# Designing a minibinder against a 2Fe-2S ferredoxin-type protein

The target is a 2Fe-2S ferredoxin-type domain-containing protein from Bacteroidota.

Target sequence: MTPKEETKLAETPDEQSENVKVTLTLNGNTKHIQWNKQIPLLDAMLHAGIDAPHSCCRGTCGTCVCKLEEGEVRLKRNFVLSEAHVQQGLILACVAVPISATVKINYDEF

Starting minibinder: SLSEEERERLFDRVVERIREVLRENYPGEEAERLFRRFEKNAERRRKIFVKLGLRNEHVFGGFGGEVSEEVYEKLKEAVKELQ

The predicted pose of the binder on its target:
């Protein structure tokens, strides 16, 4: 009968996860990685082989702090940075999730 | 408020107190192992503590899960009033 049975029910195609482009400066070196939206920024850097500063990974110690120079992120938790620090652009990489499609971070300046 | 130089000295006192608490609660080899792991990020932690004016307890905040809850509370009490 109709070959286009649109039996498609198909599943709708899974929305393709877009990775966030990250430019980072660490110890005077600039590197570029792709950040999977499903994981925190620190995890994306570690998975890419970048030895980014970290310790607690829970937002309690501040070792992962860096300056957000471009883009926008949200912090899942923050027990360390004051409102003034956040307004200056400081973030905690271990608990940061992306909002923008690109971000630029700097570990060496703050 | 403390100057950066005063915060540098405070950081040293906090770190010294952390080492003492570890030595009081763990065998010597384990206490030194824990302290060496802490030291790996010491320069960055110092910079952050001094420049951002963090609390004394943030210095050892990375020990969560590596020391017992009892020791974690002892660390908190040991550094709470240092000035």
């Amino acid at each position: 009968m109709t070959p286009k049975e649109e039996t498609k029910l198909a599943e709708t195609p899974d929305e393709q996860s877009e990775n966030v482009k990250v430019t980072l400066t660490l110890n005077g070196n600039t590197k570029h990685i792709q950040w999977n939206k499903q994981i925190p920024l620190l995890d994306a850097m570690l998975h890419a082989g970048i030895d980014a500063p970290h310790s607690c990974c829970r937002g309690t110690c501040g070792t992962c702090v860096c300056k957000l120079e471009e883009g926008e992120v949200r912090l899942k938790r923050n027990f360390v940075l004051s409102e003034a620090h956040v307004q200056q652009g400081l973030i905690l990489a271990c608990v940061a999730v992306p909002i923008s499609a690109t971000v630029k971070i700097n570990y060496d300046e703050f | 408020s403390l100057s950066e130089e005063e915060r540098e000295r405070l950081f040293d006192r906090v770190v010294e107190r952390i080492r003492e608490v570890l030595r009081e609660n763990y065998p010597g080899e384990e206490a030194e192992r824990l302290f060496r792991r802490f030291e790996k990020n010491a320069e960055r932690r110092r910079k952050i503590f001094v420049k951002l004016g963090l609390r004394n307890e943030h210095v050892f905040g990375g020990f969560g899960g590596e020391v017992s809850e009892e020791v974690y509370e002892k660390l908190k009490e040991a550094v709470k009033e240092l000035q």

Every structure and outcome here is a computer prediction, and none has been measured at the bench.

## L54W

What happens when a leucine in a binder loop becomes tryptophan? With L54W, predicted binding is much weaker. L54 rests against target V80, whereas W54 finds no lasting partner, and binder I48 loses touch with target F110. The large ring probably fits this spot poorly, so the starting design remains the current lead.

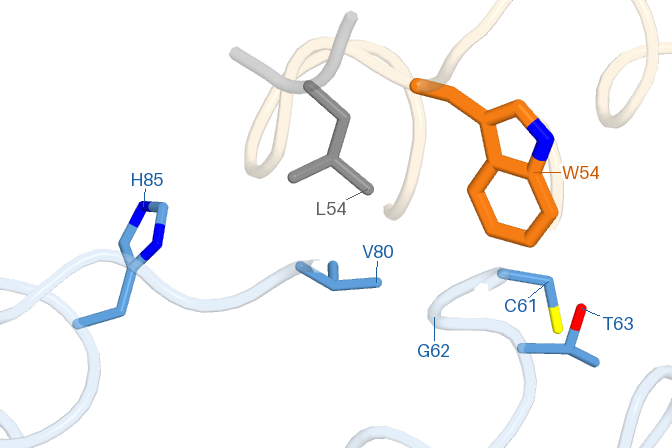
L54W near target C61, G62, T63, V80 and H85, with the old side chain in gray, the new one in orange and target residues in blue. In every panel, a dashed line is a polar contact in that particular model; a bond that most other predictions lack is treated as absent in the text.

## K51M/L52T

How do methionine and threonine fare side by side in the binder's second helix? K51M/L52T is a poorer predicted binder and is set aside. Originally, K51 touches target F110, while L52 nestles among target V65, H85, L90 and F110, its backbone hydrogen-bonded to H85. In the variant the binder shifts, bringing M51 to target H85 and L90 and T52 to target V80. Contacts form elsewhere, but hydrogen bonds to the target backbone at F79 and D108 disappear.

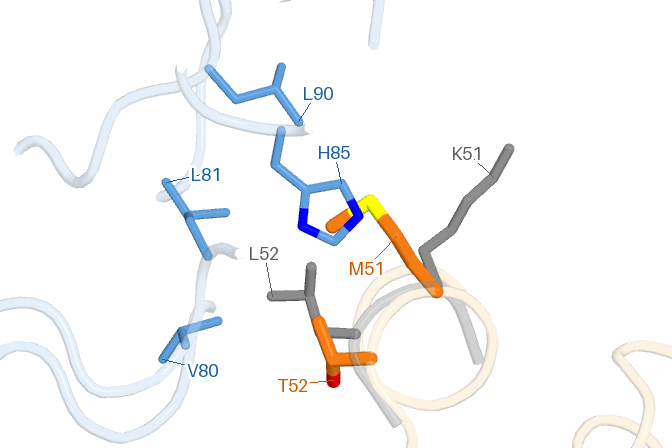
K51M/L52T with target V80, L81, H85 and L90, the old binder superimposed on the new pose.

## I48V/H58N

What about smaller side chains in both the second and third helices? I48V/H58N is predicted to stabilize the complex and becomes the current lead. V48 keeps the isoleucine's contact with target V65 and trades T63 and F110 for G62. N58 preserves the histidine's hydrogen bond to the target backbone at F79, adds one at T60, and touches C61 in place of V80. Binder R55 now bonds to the F79 backbone too. A compact amide seems well suited to bridging these target loops, though either mutation could be responsible.

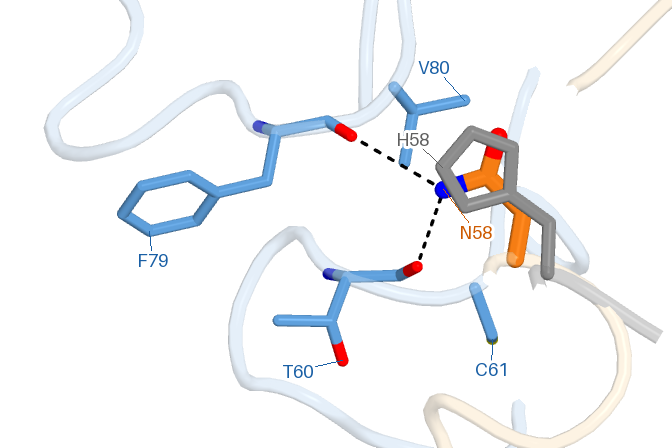
H58N with target T60, C61, F79 and V80.

## L52F

What does an aromatic ring do at binder position 52? Computed binding goes down sharply with L52F, so leucine stays. F52 reaches the same target residues and L81 as well, but its backbone no longer bonds to target H85, and binder R55 loses its bond to target F79. The ring may fit only by displacing the nearby backbone. Touching more of the target need not mean fitting it better.

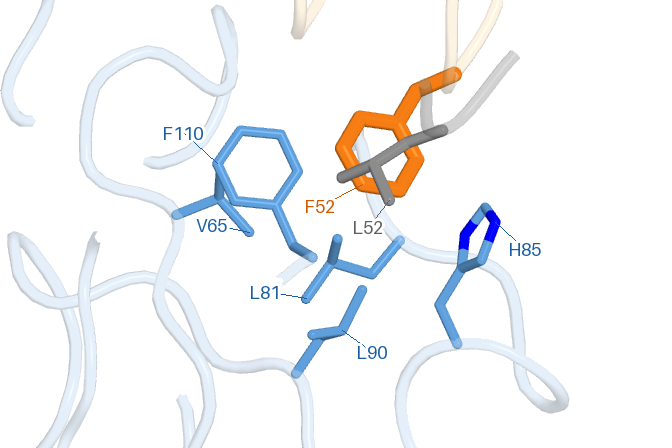
L52F among target V65, L81, H85, L90 and F110.

## N58I

Suppose binder N58 becomes hydrophobic: what follows? N58I is a far poorer predicted binder and is dropped. Isoleucine has no side-chain group that can bond to the target backbone at T60 and F79, and it settles against nothing in their place. Nearby, the backbone of binder G61 switches its hydrogen bond from target T60 to S55. This single mutation suggests that the amide anchors the third helix.

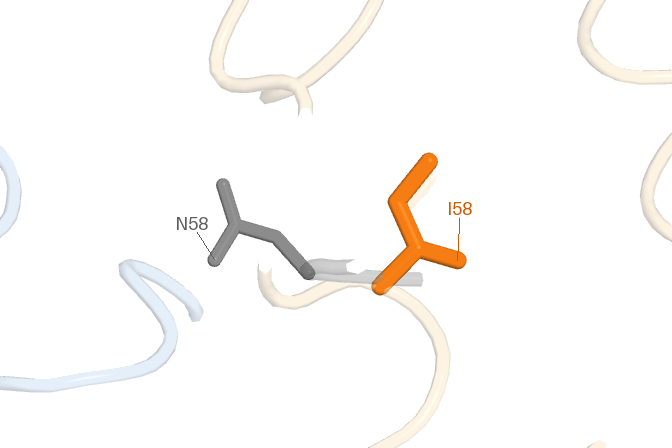
N58I, with the old binder superimposed on the new pose and no target residue near enough to draw.

## R45V/N58L

And leucine at 58, together with valine at 45? R45V/N58L is predicted to destabilize the complex greatly, leaving the current lead unchanged. V45 touches target T63, where R45 had bonded to S55, and L58 lies against target C61 and G62. However, the hydrogen bonds from binder positions 55, 58 and 61 to target T60 and F79 are gone. Nonpolar contact apparently cannot replace them, although the valine's share is unknown.

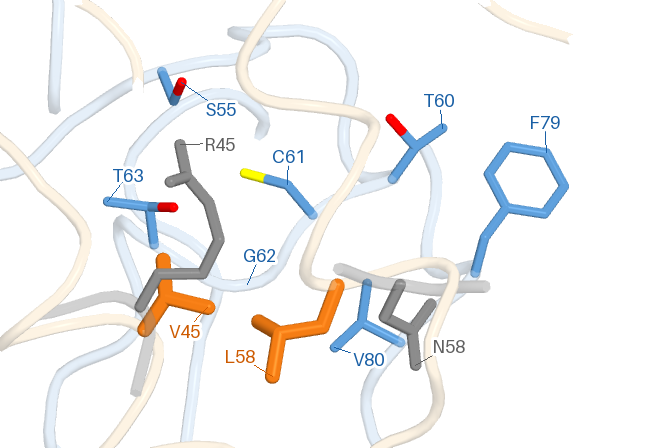
R45V/N58L with target S55, T60, C61, G62, T63, F79 and V80.

## L54T/R55L

How does the binder loop respond to threonine at 54 and leucine at 55? Predicted binding is far weaker for L54T/R55L, and neither mutation is kept. T54 still meets target V80, but L55 cannot reproduce the arginine's hydrogen bond to the target F79 backbone. Binder G61 also loses its bond to target T60. These polar losses may be the cause, perhaps along with a less hydrophobic partner for V80.

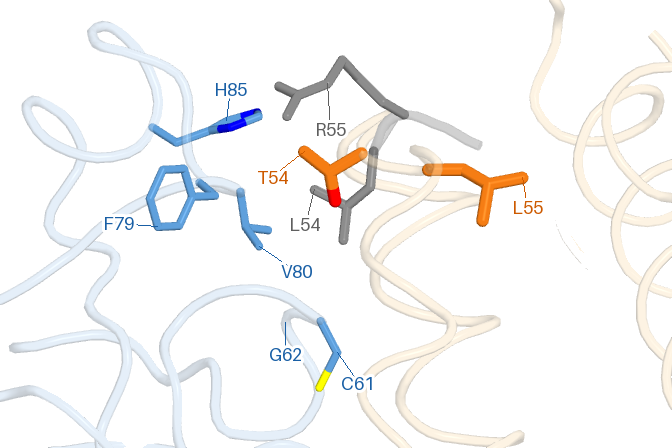
L54T/R55L with target C61, G62, F79, V80 and H85.

## R44H/G64E

What comes of histidine at 44 and glutamate in the loop after the third helix? R44H/G64E is a better predicted binder and takes over as the current lead. H44 retains the arginine's contacts with target P53 and Y107 and its bond to the V65 backbone, gives up bonds to T63 and Y107, and gains F110. Where G64 offered target R58 a backbone hydrogen bond, E64 lies alongside it and forms a salt bridge. Another salt bridge appears between binder K40 and target D51. Charge pairing plausibly helps, but neither mutation is tested alone.

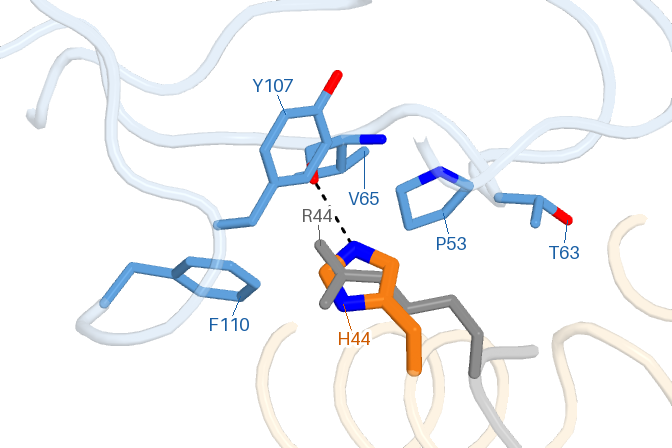
R44H with target P53, T63, V65, Y107 and F110.

## G61A

What does one added methyl group do in the third helix? Computed binding goes up with G61A, which is carried forward. The glycine only grazes target C56, T60 and C61, whereas alanine sits against T60 and C61. The backbone of binder E64 also gains a hydrogen bond to target R58. The methyl probably fills a small gap, and alanine generally favors a helix more than glycine does.

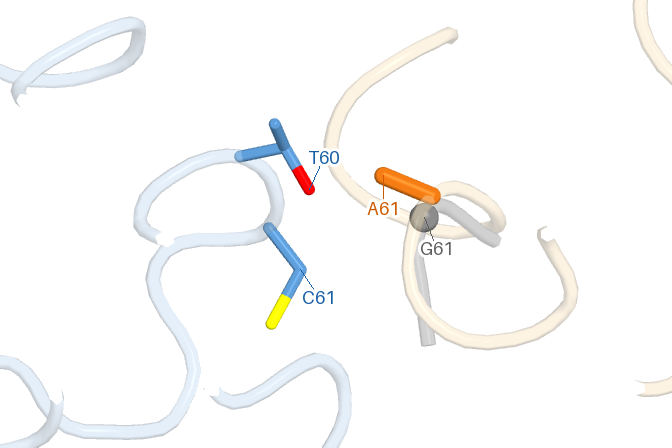
G61A beside target T60 and C61.

## E4R/V48M

What if a charge is reversed in the first helix while position 48 is lengthened? E4R/V48M makes a much poorer predicted binder and is discarded. Position 4 has no persistent target contact in either form, and M48 touches target V65 and F110 just as valine does. Binder H44 and K51 even gain hydrogen bonds to the target backbone. The contacts do not explain this result.

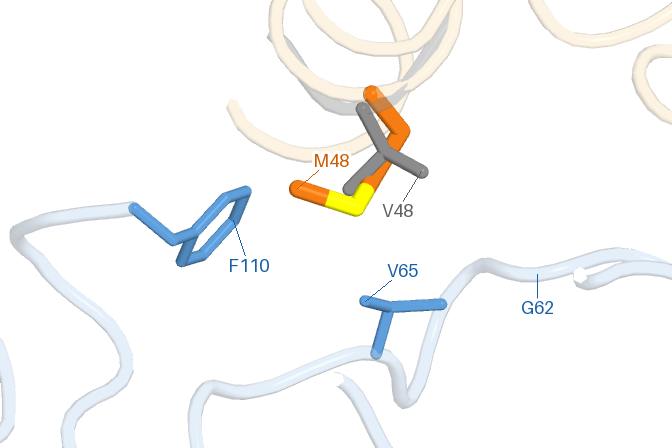
V48M with target G62, V65 and F110.

## R45M/F60A

How about methionine at 45, paired with alanine at 60? Predicted binding is stronger, and R45M/F60A becomes the current lead. R45, by now hydrogen-bonded to target T63, gives way to a flexible nonpolar chain that leans on the same residue. Binder position 60 makes no regular contact before or after. Elsewhere, the backbone of binder G62 bonds to target S55, and binder E64 rests against target R58 and bonds to T60. Removing the ring might let the third helix settle differently, but the two effects cannot be separated.

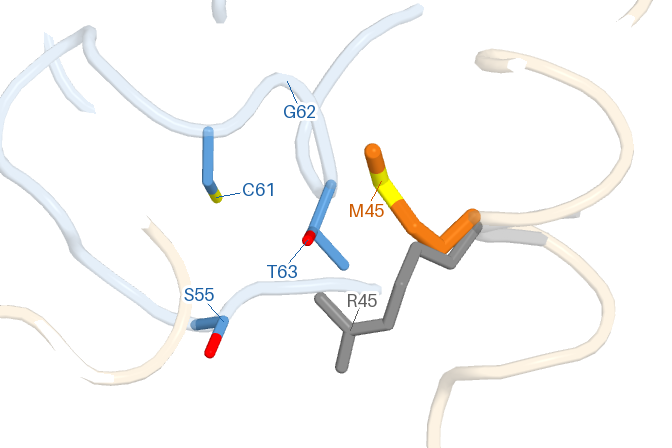
R45M with target S55, C61, G62 and T63.

## L54Q/R55K

Back in the binder loop, what do glutamine and lysine bring? L54Q/R55K is predicted to destabilize the complex and is not retained. Q54 keeps the contact with target V80, while K55 loses even the arginine's faint touch on target F79. Contacts also vanish between binder N41 and target P53, binder L52 and target F110, and binder G62 and target S55. The loop may therefore influence how the wider interface sits.

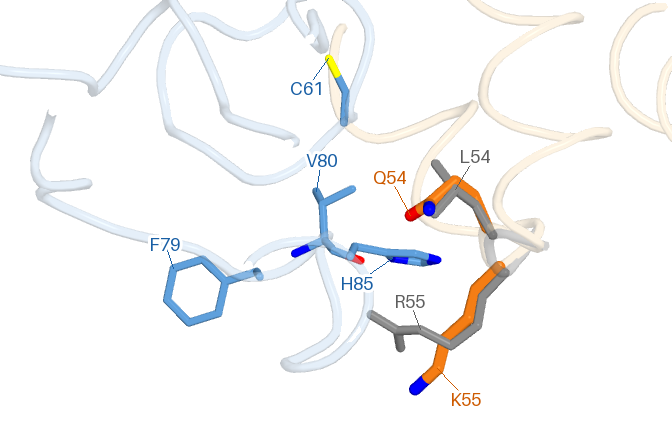
L54Q/R55K with target C61, F79, V80 and H85.

## L52K

What is the effect of a positive charge at binder position 52? With L52K, computed binding goes down, and the current lead stands. Lysine preserves the backbone bond to target H85, touches L90 and F110, and adds a hydrogen bond to Q88. It no longer nestles against V65 or H85, though, and binder L54 leaves target V80. Its hydrocarbon stem seems to imitate leucine only in part.

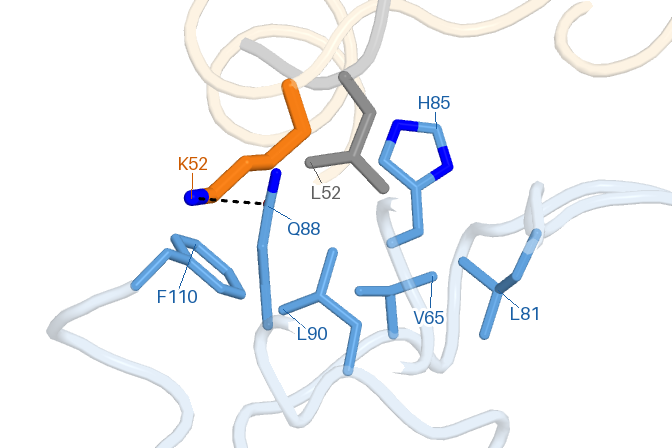
L52K among target V65, L81, H85, Q88, L90 and F110.

## K40I/L52M

Where does methionine at 52 take us, combined with isoleucine at 40? K40I/L52M has much weaker predicted binding and is rejected. I40 forfeits the lysine's salt bridge with target D51 and finds no substitute. M52 keeps most of the leucine's contacts but misses target F110, and binder E64 loses its bond to target T60. Any of these losses could contribute.

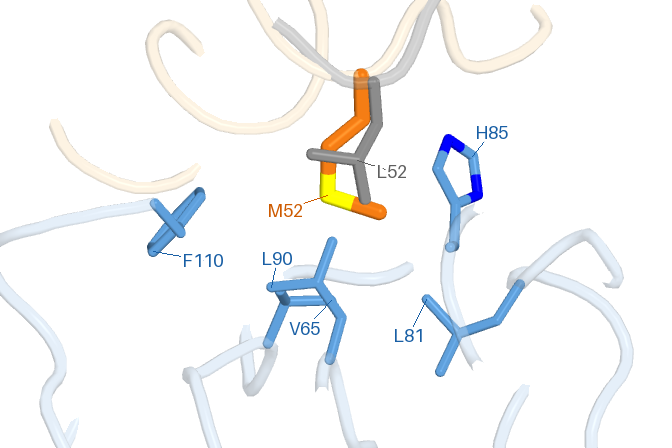
L52M among target V65, L81, H85, L90 and F110.

## V48S/K51F

What if position 48 turns polar while 51 turns aromatic? Computed binding falls steeply for V48S/K51F, so both mutations are left behind. S48 bonds to the backbone of target G62, abandoning the valine's contacts with V65 and F110. F51 lies against target L90 and F110, replacing the lysine's bond to the F110 backbone. Meanwhile, binder L52 gains target L81 but loses L90 and its bond to H85. Serine probably covers this hydrophobic patch poorly, and the ring may compete with L52 for space.

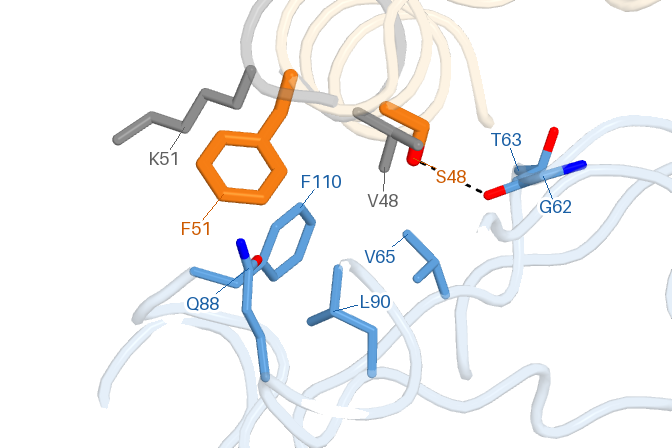
V48S/K51F with target G62, T63, V65, Q88, L90 and F110.

## L52Y/E64S

How does tyrosine at 52 perform alongside serine at 64? L52Y/E64S is predicted to destabilize the complex severely and goes no further. Y52 holds on to target H85, L90 and F110 but exchanges V65 for Q88. S64 hydrogen-bonds to target R58, without the glutamate's close fit against it or its bond to T60. As with phenylalanine, a ring may be the wrong shape at 52, although the shorter, uncharged serine could matter too.

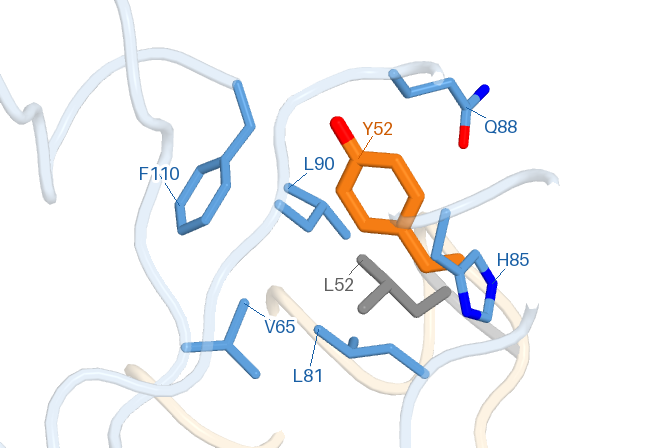
L52Y among target V65, L81, H85, Q88, L90 and F110.

## R55Y

Binder R55 now only brushes target F79, so what happens if it becomes tyrosine? R55Y is a far poorer predicted binder, and arginine stays. Y55 has no stable partner. Binder A61 gains target C56, but binder N41 loses target P53, L52 loses target V65, and N58 loses its bond to target T60. A residue with little direct contact may still help position those that carry the interface.

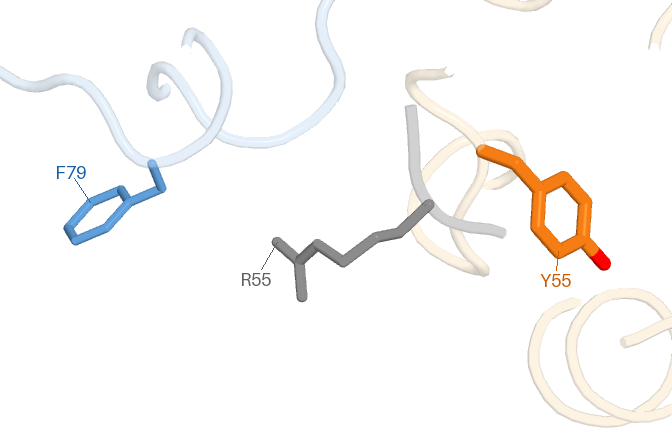
R55Y near target F79.

## V48Q/E64Y

What do glutamine at 48 and tyrosine at 64 produce? Predicted binding is much weaker with V48Q/E64Y, which is not adopted. Q48 still touches target V65 and F110, but brings a polar amide to a nonpolar surface. Y64 rests against target R58 without the glutamate's negative charge or its bond to T60. Binder H44 and K47 both lose target F110, and K47 loses its bond to the D108 backbone, suggesting a looser hold on the target's C-terminal end.

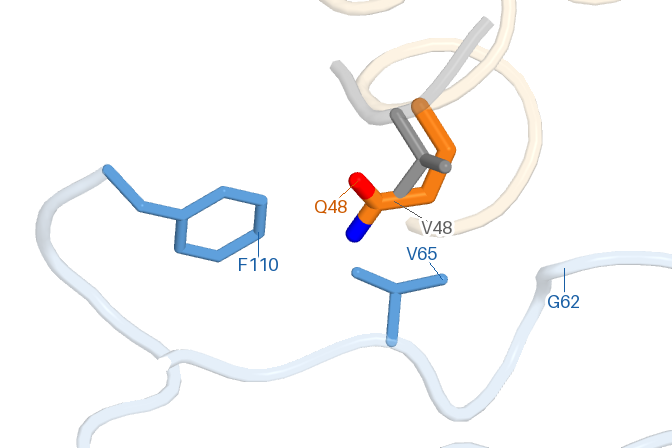
V48Q with target G62, V65 and F110.

## R44H/R45M/I48V/H58N/F60A/G61A/G64E

The best design overall combines the mutations carried forward and is a far better predicted binder than the starting design. Its interface is modelled with confidence.

Final minibinder: SLSEEERERLFDRVVERIREVLRENYPGEEAERLFRRFEKNAEHMRKVFVKLGLRNENVAAGFEGEVSEEVYEKLKEAVKELQ

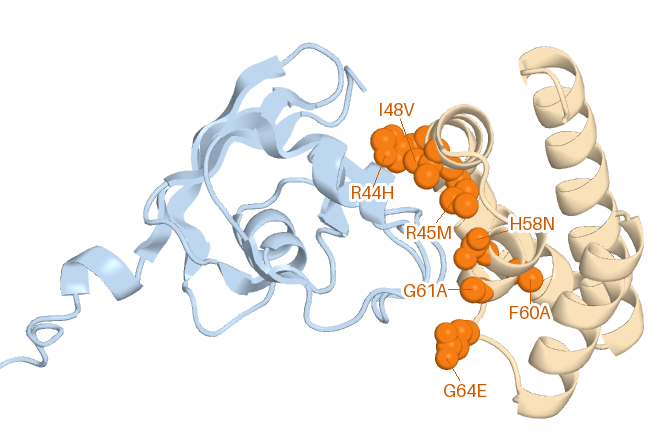
The whole final complex, with the target in pale blue, the binder in pale orange and the side chains that differ from the start as orange spheres.

So what does this target want from a binder? Along the binder's second helix, the predictions favor modest aliphatic side chains against the patch formed by target V65, H85, L90 and F110: valine at 48 and, most clearly, leucine at 52. Around them, binder N41, H44, K47 and K51 hydrogen-bond to the target backbone, M45 covers target T63, and K40 pairs with target D51.

In the third helix and its flanking loops, the predictions favor a small amide at binder position 58 to bridge the target backbone at T60 and F79, alanine at 61 against target T60 and C61, and glutamate at 64 beside target R58. They also favor keeping binder L54 against target V80, with arginine next to it at 55. Of the adopted mutations, only G61A is tested alone, so the others are supported mainly as pairs.

The predictions argue against aromatic rings at binder positions 52, 54 and 55, lysine at 52, and hydrophobic replacements for N58. Longer or polar side chains at 48 also look unfavorable, though each comes with a second mutation. Throughout, a new contact is worth judging by what it displaces elsewhere in the modelled interface.